Design review of a minibinder against a putative pre-16S rRNA nuclease

The target is a putative pre-16S rRNA nuclease from Gammaproteobacteria, possibly a single domain of it: MNSENISTPKILLGFDFGMKRIGVAVGQTITRTARPVATLQAKDGLPQWNELEKLIKRWRPDALVVGIPLNMDGTEQKISAQARQFAELLRERCKLPVHEMDERLTTRDARERLFTQGGFKALQDGQVDKVAAQLILQNWFAAKLDH

The starting design is a 70-residue minibinder: PNITEEEFFEQVMELILSVPRGQDALEDARGSMSEEEFAREYRRLKREYRRGLRRLLRIHRELERERAAQ

Modelled complex:
Amino acid sequence: MNSENISTPKILLGFDFGMKRIGVAVGQTITRTARPVATLQAKDGLPQWNELEKLIKRWRPDALVVGIPLNMDGTEQKISAQARQFAELLRERCKLPVHEMDERLTTRDARERLFTQGGFKALQDGQVDKVAAQLILQNWFAAKLDH
Amino acid sequence: PNITEEEFFEQVMELILSVPRGQDALEDARGSMSEEEFAREYRRLKREYRRGLRRLLRIHRELERERAAQ
Repeated sequence: MNSENISTPKILLGFDFGMKRIGVAVGQTITRTARPVATLQAKDGLPQWNELEKLIKRWRPDALVVGIPLNMDGTEQKISAQARQFAELLRERCKLPVHEMDERLTTRDARERLFTQGGFKALQDGQVDKVAAQLILQNWFAAKLDH
Repeated sequence: PNITEEEFFEQVMELILSVPRGQDALEDARGSMSEEEFAREYRRLKREYRRGLRRLLRIHRELERERAAQ
């Protein structure tokens, strides 16, 4: 890897959108790793904004990534439109760039990873959501930073 | 390396955050500095960042080598 002093590194928050819960992860571009950090309760896809704002103050992200849950054939579903609306609300409220990321299998992958690590106990409420957010960021790093 | 993956992640995040925090502090002090002093302190901030980055990237490579050897 070239060690030149190039661009300012970035911190990102990733979101696994849901109508009742929104998983959140944090990641960084230096080593392209991510960690699950929270699961936000939501009402009709609207998060507890005070809790989201605490995460933004803590991590000072440079950009946000929202997973767009598509059907396996890539077509839209109702939740896809709601995830895009959530991304627009983030853009307006947080004044940060928001990237939308195709996600068709991240929840399944998150469940699989958690079960492998800790069986059914690891699948408790909220854990799948925030690991799915972690996978969304990892996939975004692979798609946008690996060329 | 003698740090955990979680400790390493935290150190990376602290390094990244040190840049905007240092920039904020320099801007707050701008009125008490000459242009030359400000430029010197700004370069110092960047040098300290680069030094920390090299250290963390070395640790990262060591961690990756350990994982590959498993």

The site spans target strands carrying Ile11, Val26, Gln28 and Thr33 to Arg35, loops carrying Pro9, Ile30, Thr31 and Arg60, and the helical Trp59. The binder lays its first helix across this surface, while its second helix meets Pro9, Ile30 and Thr31. Every structure and effect here comes from comparing computed models, and none is measured. Each trial is judged against the parent, meaning the best design up to that point.

Trial 1. With arginine in place of Leu17, in the first helix, the binder is predicted to hold the target far more loosely. Leucine packs against target Ile11 and Arg60, whereas the variant cannot be placed on the target with confidence. A positive charge probably suits neither the hydrocarbon of Ile11 nor the like charge of Arg60. Leu17 stays.

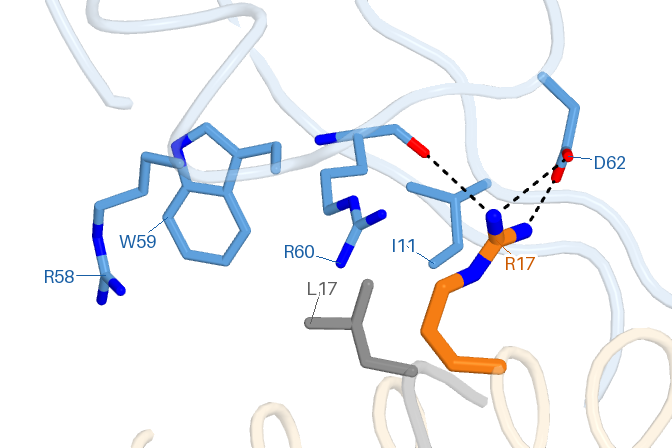
Arginine in place of binder Leu17 near target Ile11, Trp59 and Arg60, with the old side chain gray, the new one orange and target residues blue. In every panel, a dashed line is a polar contact in that particular model; only those that persist from model to model count as bonds in the text.

Trial 2. Against the parent, methionine in place of Leu17 is predicted to make a poorer binder. Again no reliable docked arrangement emerges to compare with leucine's packing on target Ile11 and Arg60. Methionine is nonpolar too, so the position may need leucine's compact, branched shape as well as its hydrophobicity. The parent is unchanged.

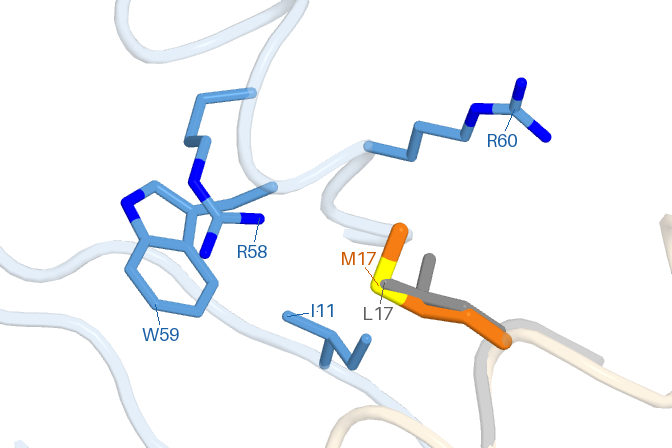
Methionine in place of binder Leu17, with target Ile11, Arg58, Trp59 and Arg60.

Trial 3. The computed outcome of alanine in place of Leu57, in the second helix, is a loss of engagement. Leucine only grazes target Ile30 and Thr31, but alanine makes no lasting contact, and binder Leu53 loses its packing on Ile30 as well. Leu57 may therefore help to seat its neighbour, and it is retained.

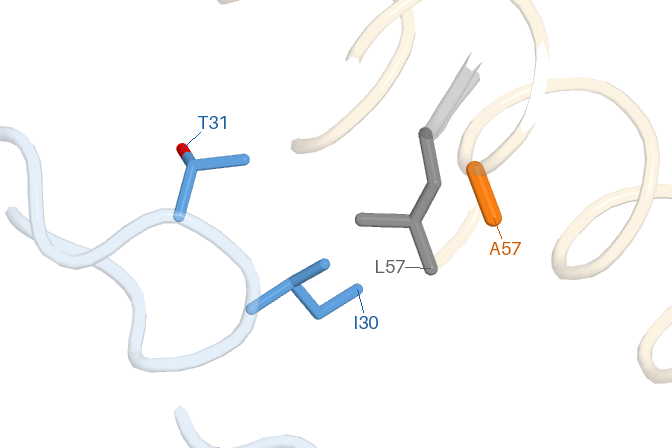
Alanine in place of binder Leu57, with target Ile30 and Thr31.

Trial 4. The variant with alanine in place of Leu53 shows reduced binding in the model. Leucine covers target Ile30, which alanine no longer steadily reaches. Binder Leu57 takes up packing on Ile30, evidently without making good the difference. A lone methyl group seems too little for this hydrophobic patch, and the parent keeps Leu53.

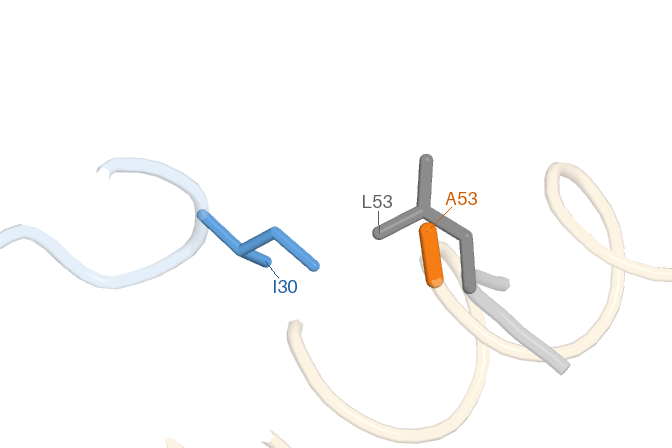
Alanine in place of binder Leu53, with target Ile30.

Trial 5. With asparagine in place of Met13, in the first helix, the binder is expected to bind far worse. Methionine lies against target Ile11, Gln28 and Trp59, while the variant's position on the target is uncertain. A short polar amide is probably a poor filling for this largely nonpolar space, and asparagine also favors helices less. The substitution is dropped.

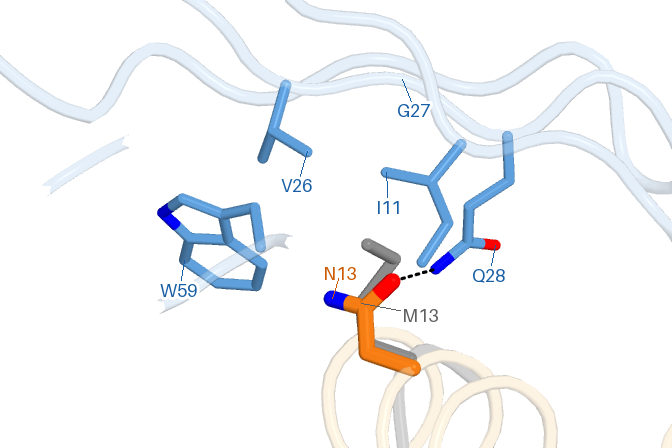
Asparagine in place of binder Met13, with target Ile11, Val26, Gln28 and Trp59.

Trial 6. Once glutamate stands in place of Phe9, in the first helix, predicted binding is looser. The ring packs across target Val26, Thr33, Ala34 and Arg35. Glutamate trades that for a hydrogen bond to Thr33, and the salt bridge from binder Glu6 to target Arg35 disappears. The polar contact apparently cannot repay the lost packing, so Phe9 remains.

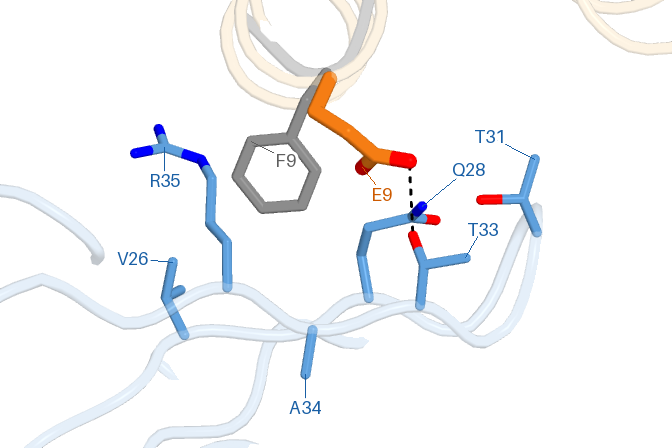
Glutamate in place of binder Phe9, with target Val26, Thr33, Ala34 and Arg35.

Trial 7. Against the parent, lysine in place of Pro20, in the first helix, is predicted to make a better binder. Proline merely brushes target Arg60, whereas lysine packs along it and forms a salt bridge with target Asp62. Binder Leu17 also gains contact with target Trp59, though binder Ile16 leaves target Gln28. Lysine's long stem and charged tip plausibly suit this loop, and removing proline may steady the helix. This variant becomes the parent.

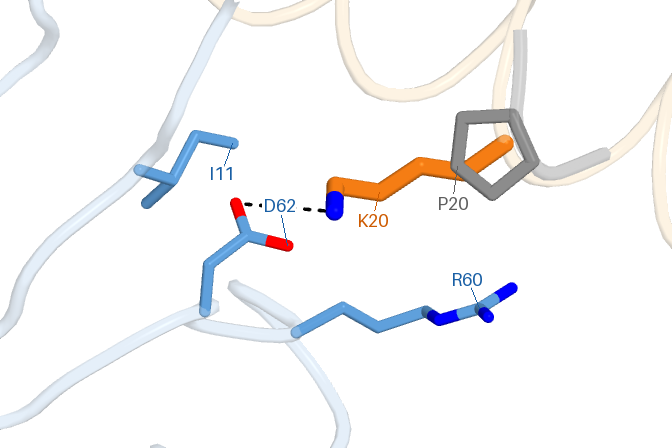
Lysine in place of binder Pro20, with target Ile11, Arg60 and Asp62.

Trial 8. The predicted outcome of asparagine in place of His60, in the binder's second helix, is essentially no change in engagement. Histidine packs on target Thr31, and the smaller asparagine only skims it. That contact seems to contribute little, and the parent keeps its histidine.

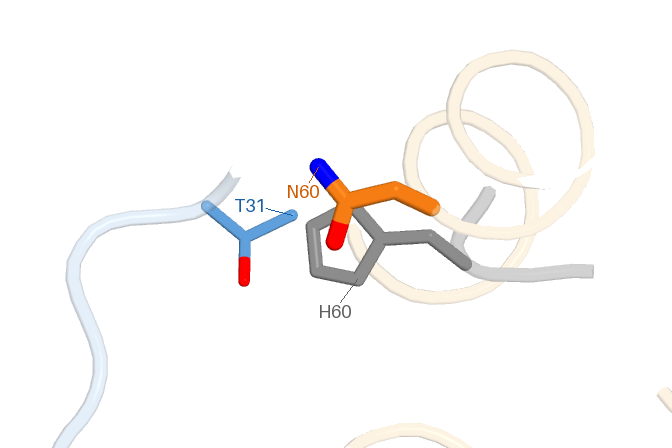
Asparagine in place of binder His60, with target Thr31.

Trial 9. The variant with leucine in place of Phe8, in the first helix, shows improved binding in the model. Phenylalanine packs on target Thr31, which leucine hardly reaches, so the local contact does not explain the gain. Elsewhere, binder Phe9 adds packing on target Gln28 and binder Leu57 on target Ile30. The smaller side chain may let the helices settle more closely. Leu8 joins Lys20 in the parent.

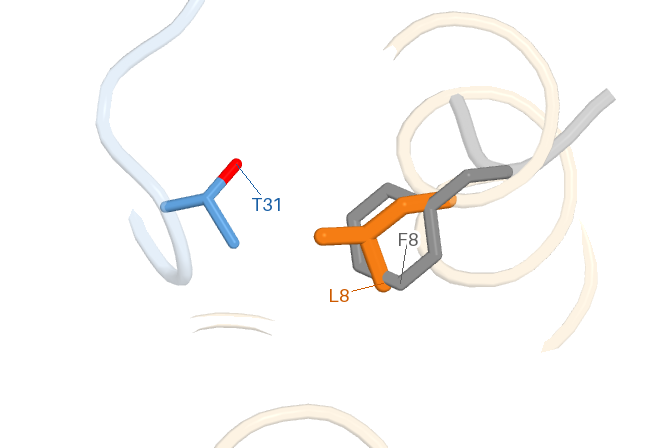
Leucine in place of binder Phe8, with target Thr31.

Trial 10. With serine in place of Asp24, in the first helix, the binder is expected to bind worse. The salt bridge from aspartate to target Arg60 becomes a neutral hydrogen bond, and binder Phe9 loses contact with target Gln28. Arg60 appears to prefer a negatively charged partner to a hydroxyl. Asp24 is kept.

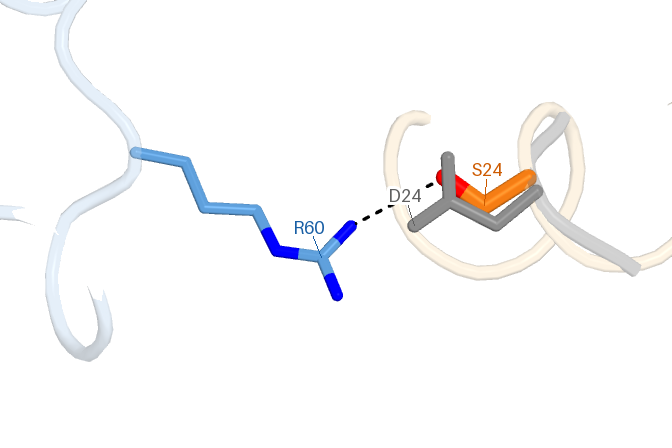
Serine in place of binder Asp24, with target Arg60.

Trial 11. With asparagine in place of binder His60, now alongside Leu8, the binder is predicted to hold the target about as before. This time asparagine packs on target Thr31 as histidine does, and binder Tyr49 picks up target Ile6. The position seems indifferent between these two side chains, and the parent stands.

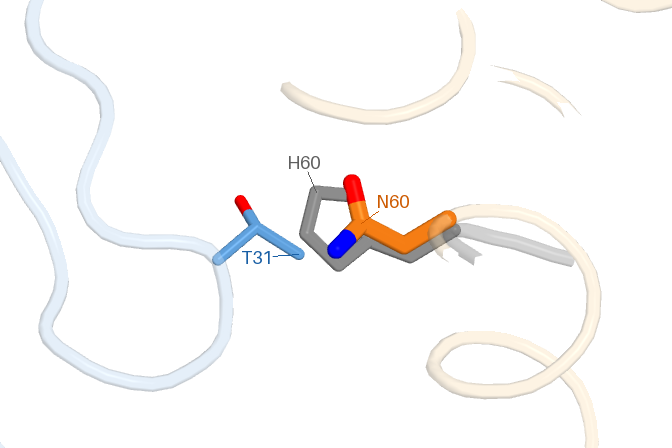
Asparagine in place of binder His60 in the Leu8 background, with target Thr31.

Trial 12. Against this same parent, glutamate in place of Phe9 is predicted to make a far poorer binder. The ring here packs on target Val26, Gln28, Thr33, Ala34 and Arg35. Glutamate instead hydrogen-bonds to Gln28 and Thr33, and binder Glu6 loses both its packing and its salt bridge with Arg35. Binder Ile16 regains target Gln28, but the new contacts seem no match for broad aromatic coverage. The substitution is set aside.

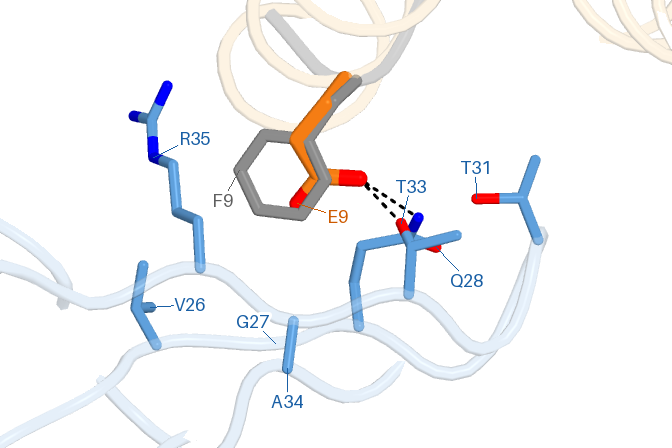
Glutamate in place of binder Phe9 in the Leu8 background, with target Val26, Gln28, Thr33, Ala34 and Arg35.

Trial 13. The computed outcome of glutamate in place of Lys46, in the second helix, is an improvement in engagement. Lysine has no persistent target contact, while glutamate packs on target Ile6. Binder Tyr49 also gains packing on target Glu4 and Ile6 and a hydrogen bond to the backbone of target Ser3. Glutamate forms no salt bridge with the target, so the benefit may come from accommodating the target's amino-terminal segment. Glu46 is carried forward.

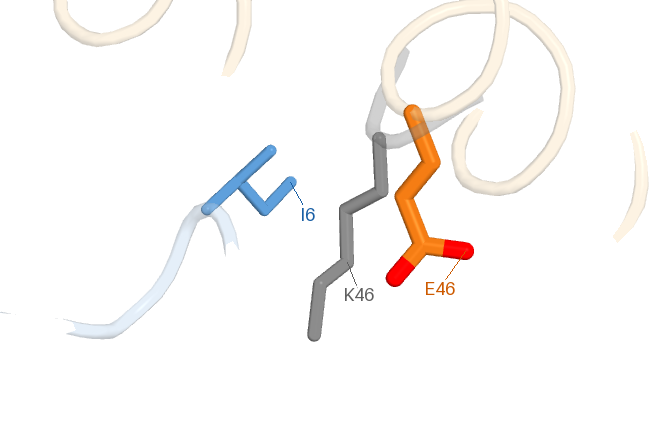
Glutamate in place of binder Lys46, with target Ile6.

Trial 14. The variant with isoleucine in place of Met13 shows roughly unchanged binding in the model. Isoleucine preserves the packing on target Ile11, Gln28 and Trp59, although binder Leu53 loses a contact with target Ser3. Set beside the asparagine result, this suggests that the position needs nonpolar bulk but allows some freedom of shape. Met13 remains in the parent.

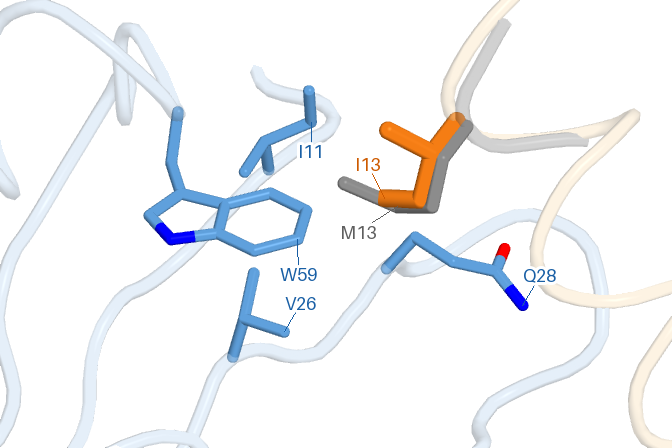
Isoleucine in place of binder Met13, with target Ile11, Val26, Gln28 and Trp59.

Trial 15. With leucine in place of Phe9, the binder is expected to bind far worse. Leucine still packs on target Thr33, Ala34 and Arg35 but misses Val26. Binder Met13 picks up Val26, binder Leu17 touches target Trp59, and binder Glu10 takes over from Glu6 in the salt bridge with Arg35, while binder Leu53 leaves target Ser3. Since both leucine and glutamate fall short here, the ring's size and flat shape probably matter beyond hydrophobicity alone. Phe9 stays.

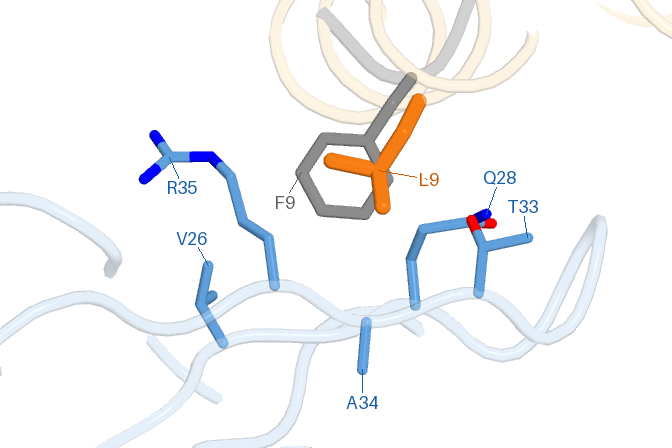
Leucine in place of binder Phe9, with target Val26, Thr33, Ala34 and Arg35.

Trial 16. Once lysine stands in place of Leu17, the binder is predicted to hold the target much more loosely. Lysine keeps leucine's contact with target Ile11 but not with Arg60. Binder Lys20 also stops packing on Arg60, and binder Val19 and Tyr42 lose target Ile6. As with arginine, positive charge beside Arg60 likely adds to the cost of giving up leucine's shape. The parent is unchanged.

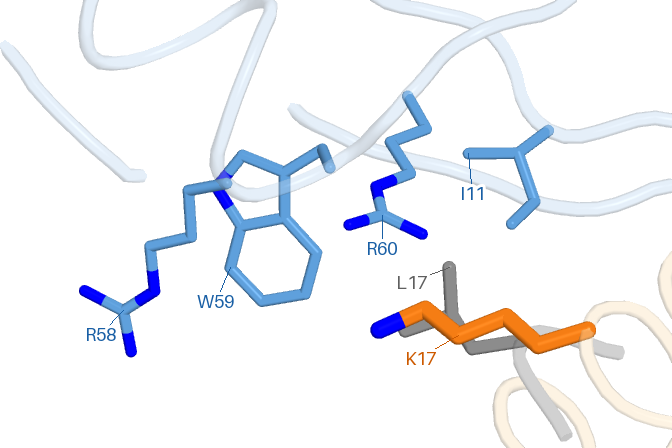
Lysine in place of binder Leu17, with target Ile11, Trp59 and Arg60.

Trial 17. Against the parent, glutamine in place of Tyr49 together with valine in place of Leu53, both in the second helix, is predicted to make a better binder. Tyrosine's contacts with target Ser3, Glu4, Ile6 and Lys10 give way to glutamine packing on Pro9. Valine keeps leucine's contact with target Ile30 and exchanges Ser3 and Glu4 for Ile6, which leaves binder Val19, Tyr42 and Glu46. The smaller pair may give the target's amino-terminal segment a better resting place, but neither substitution can be credited separately. Both are adopted.

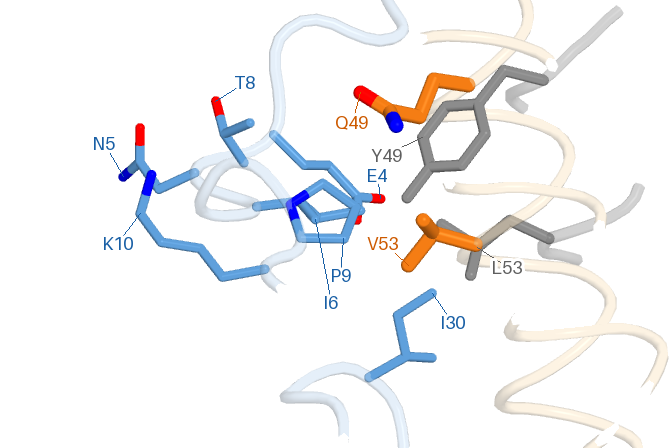
Glutamine in place of binder Tyr49 and valine in place of binder Leu53, with target Glu4, Ile6, Pro9, Lys10 and Ile30.

The best design overall comes from trial 17 and carries Leu8, Lys20, Glu46, Gln49 and Val53. It is predicted to bind far better than the start, with a confidently modelled interface.

Its sequence is: PNITEEELFEQVMELILSVKRGQDALEDARGSMSEEEFAREYRRLEREQRRGVRRLLRIHRELERERAAQ

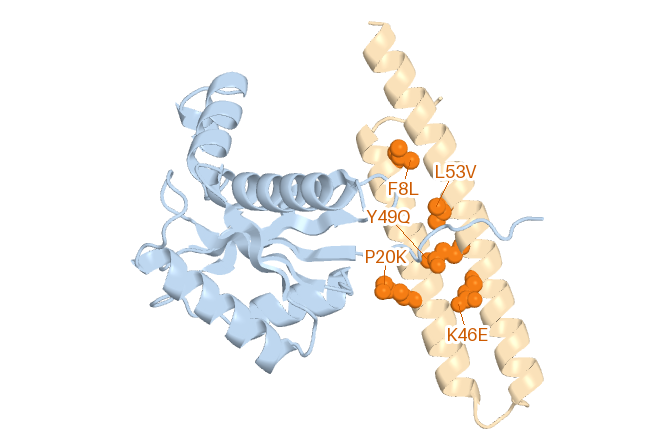
The final complex, with the target pale blue, the binder pale orange and side chains that differ from the start as orange spheres.

The predictions favor a nonpolar stripe along the binder's first helix. Position 9 wants phenylalanine over target Val26 and Thr33 to Arg35, position 13 wants methionine or isoleucine against target Ile11, Gln28 and Trp59, and position 17 wants leucine against target Ile11 and Arg60. Binder Val12 and Ile16 extend the stripe to target Ile30, though neither is varied. Around it, the models favor complementary charges, with binder Lys20 facing target Asp62 and binder Asp24 facing target Arg60. Binder Glu6 similarly pairs with target Arg35.

On the second helix, the predictions favor nonpolar side chains larger than alanine at positions 53 and 57, covering target Ile30, with Val53 supported only in combination with Gln49. Leucine at 8 and glutamate at 46 are preferred for less certain reasons, and binder position 60 accepts histidine or asparagine. The changes to avoid are leucine or glutamate at 9, asparagine at 13, methionine or especially a positive charge at 17, and loss of the negative charge at 24.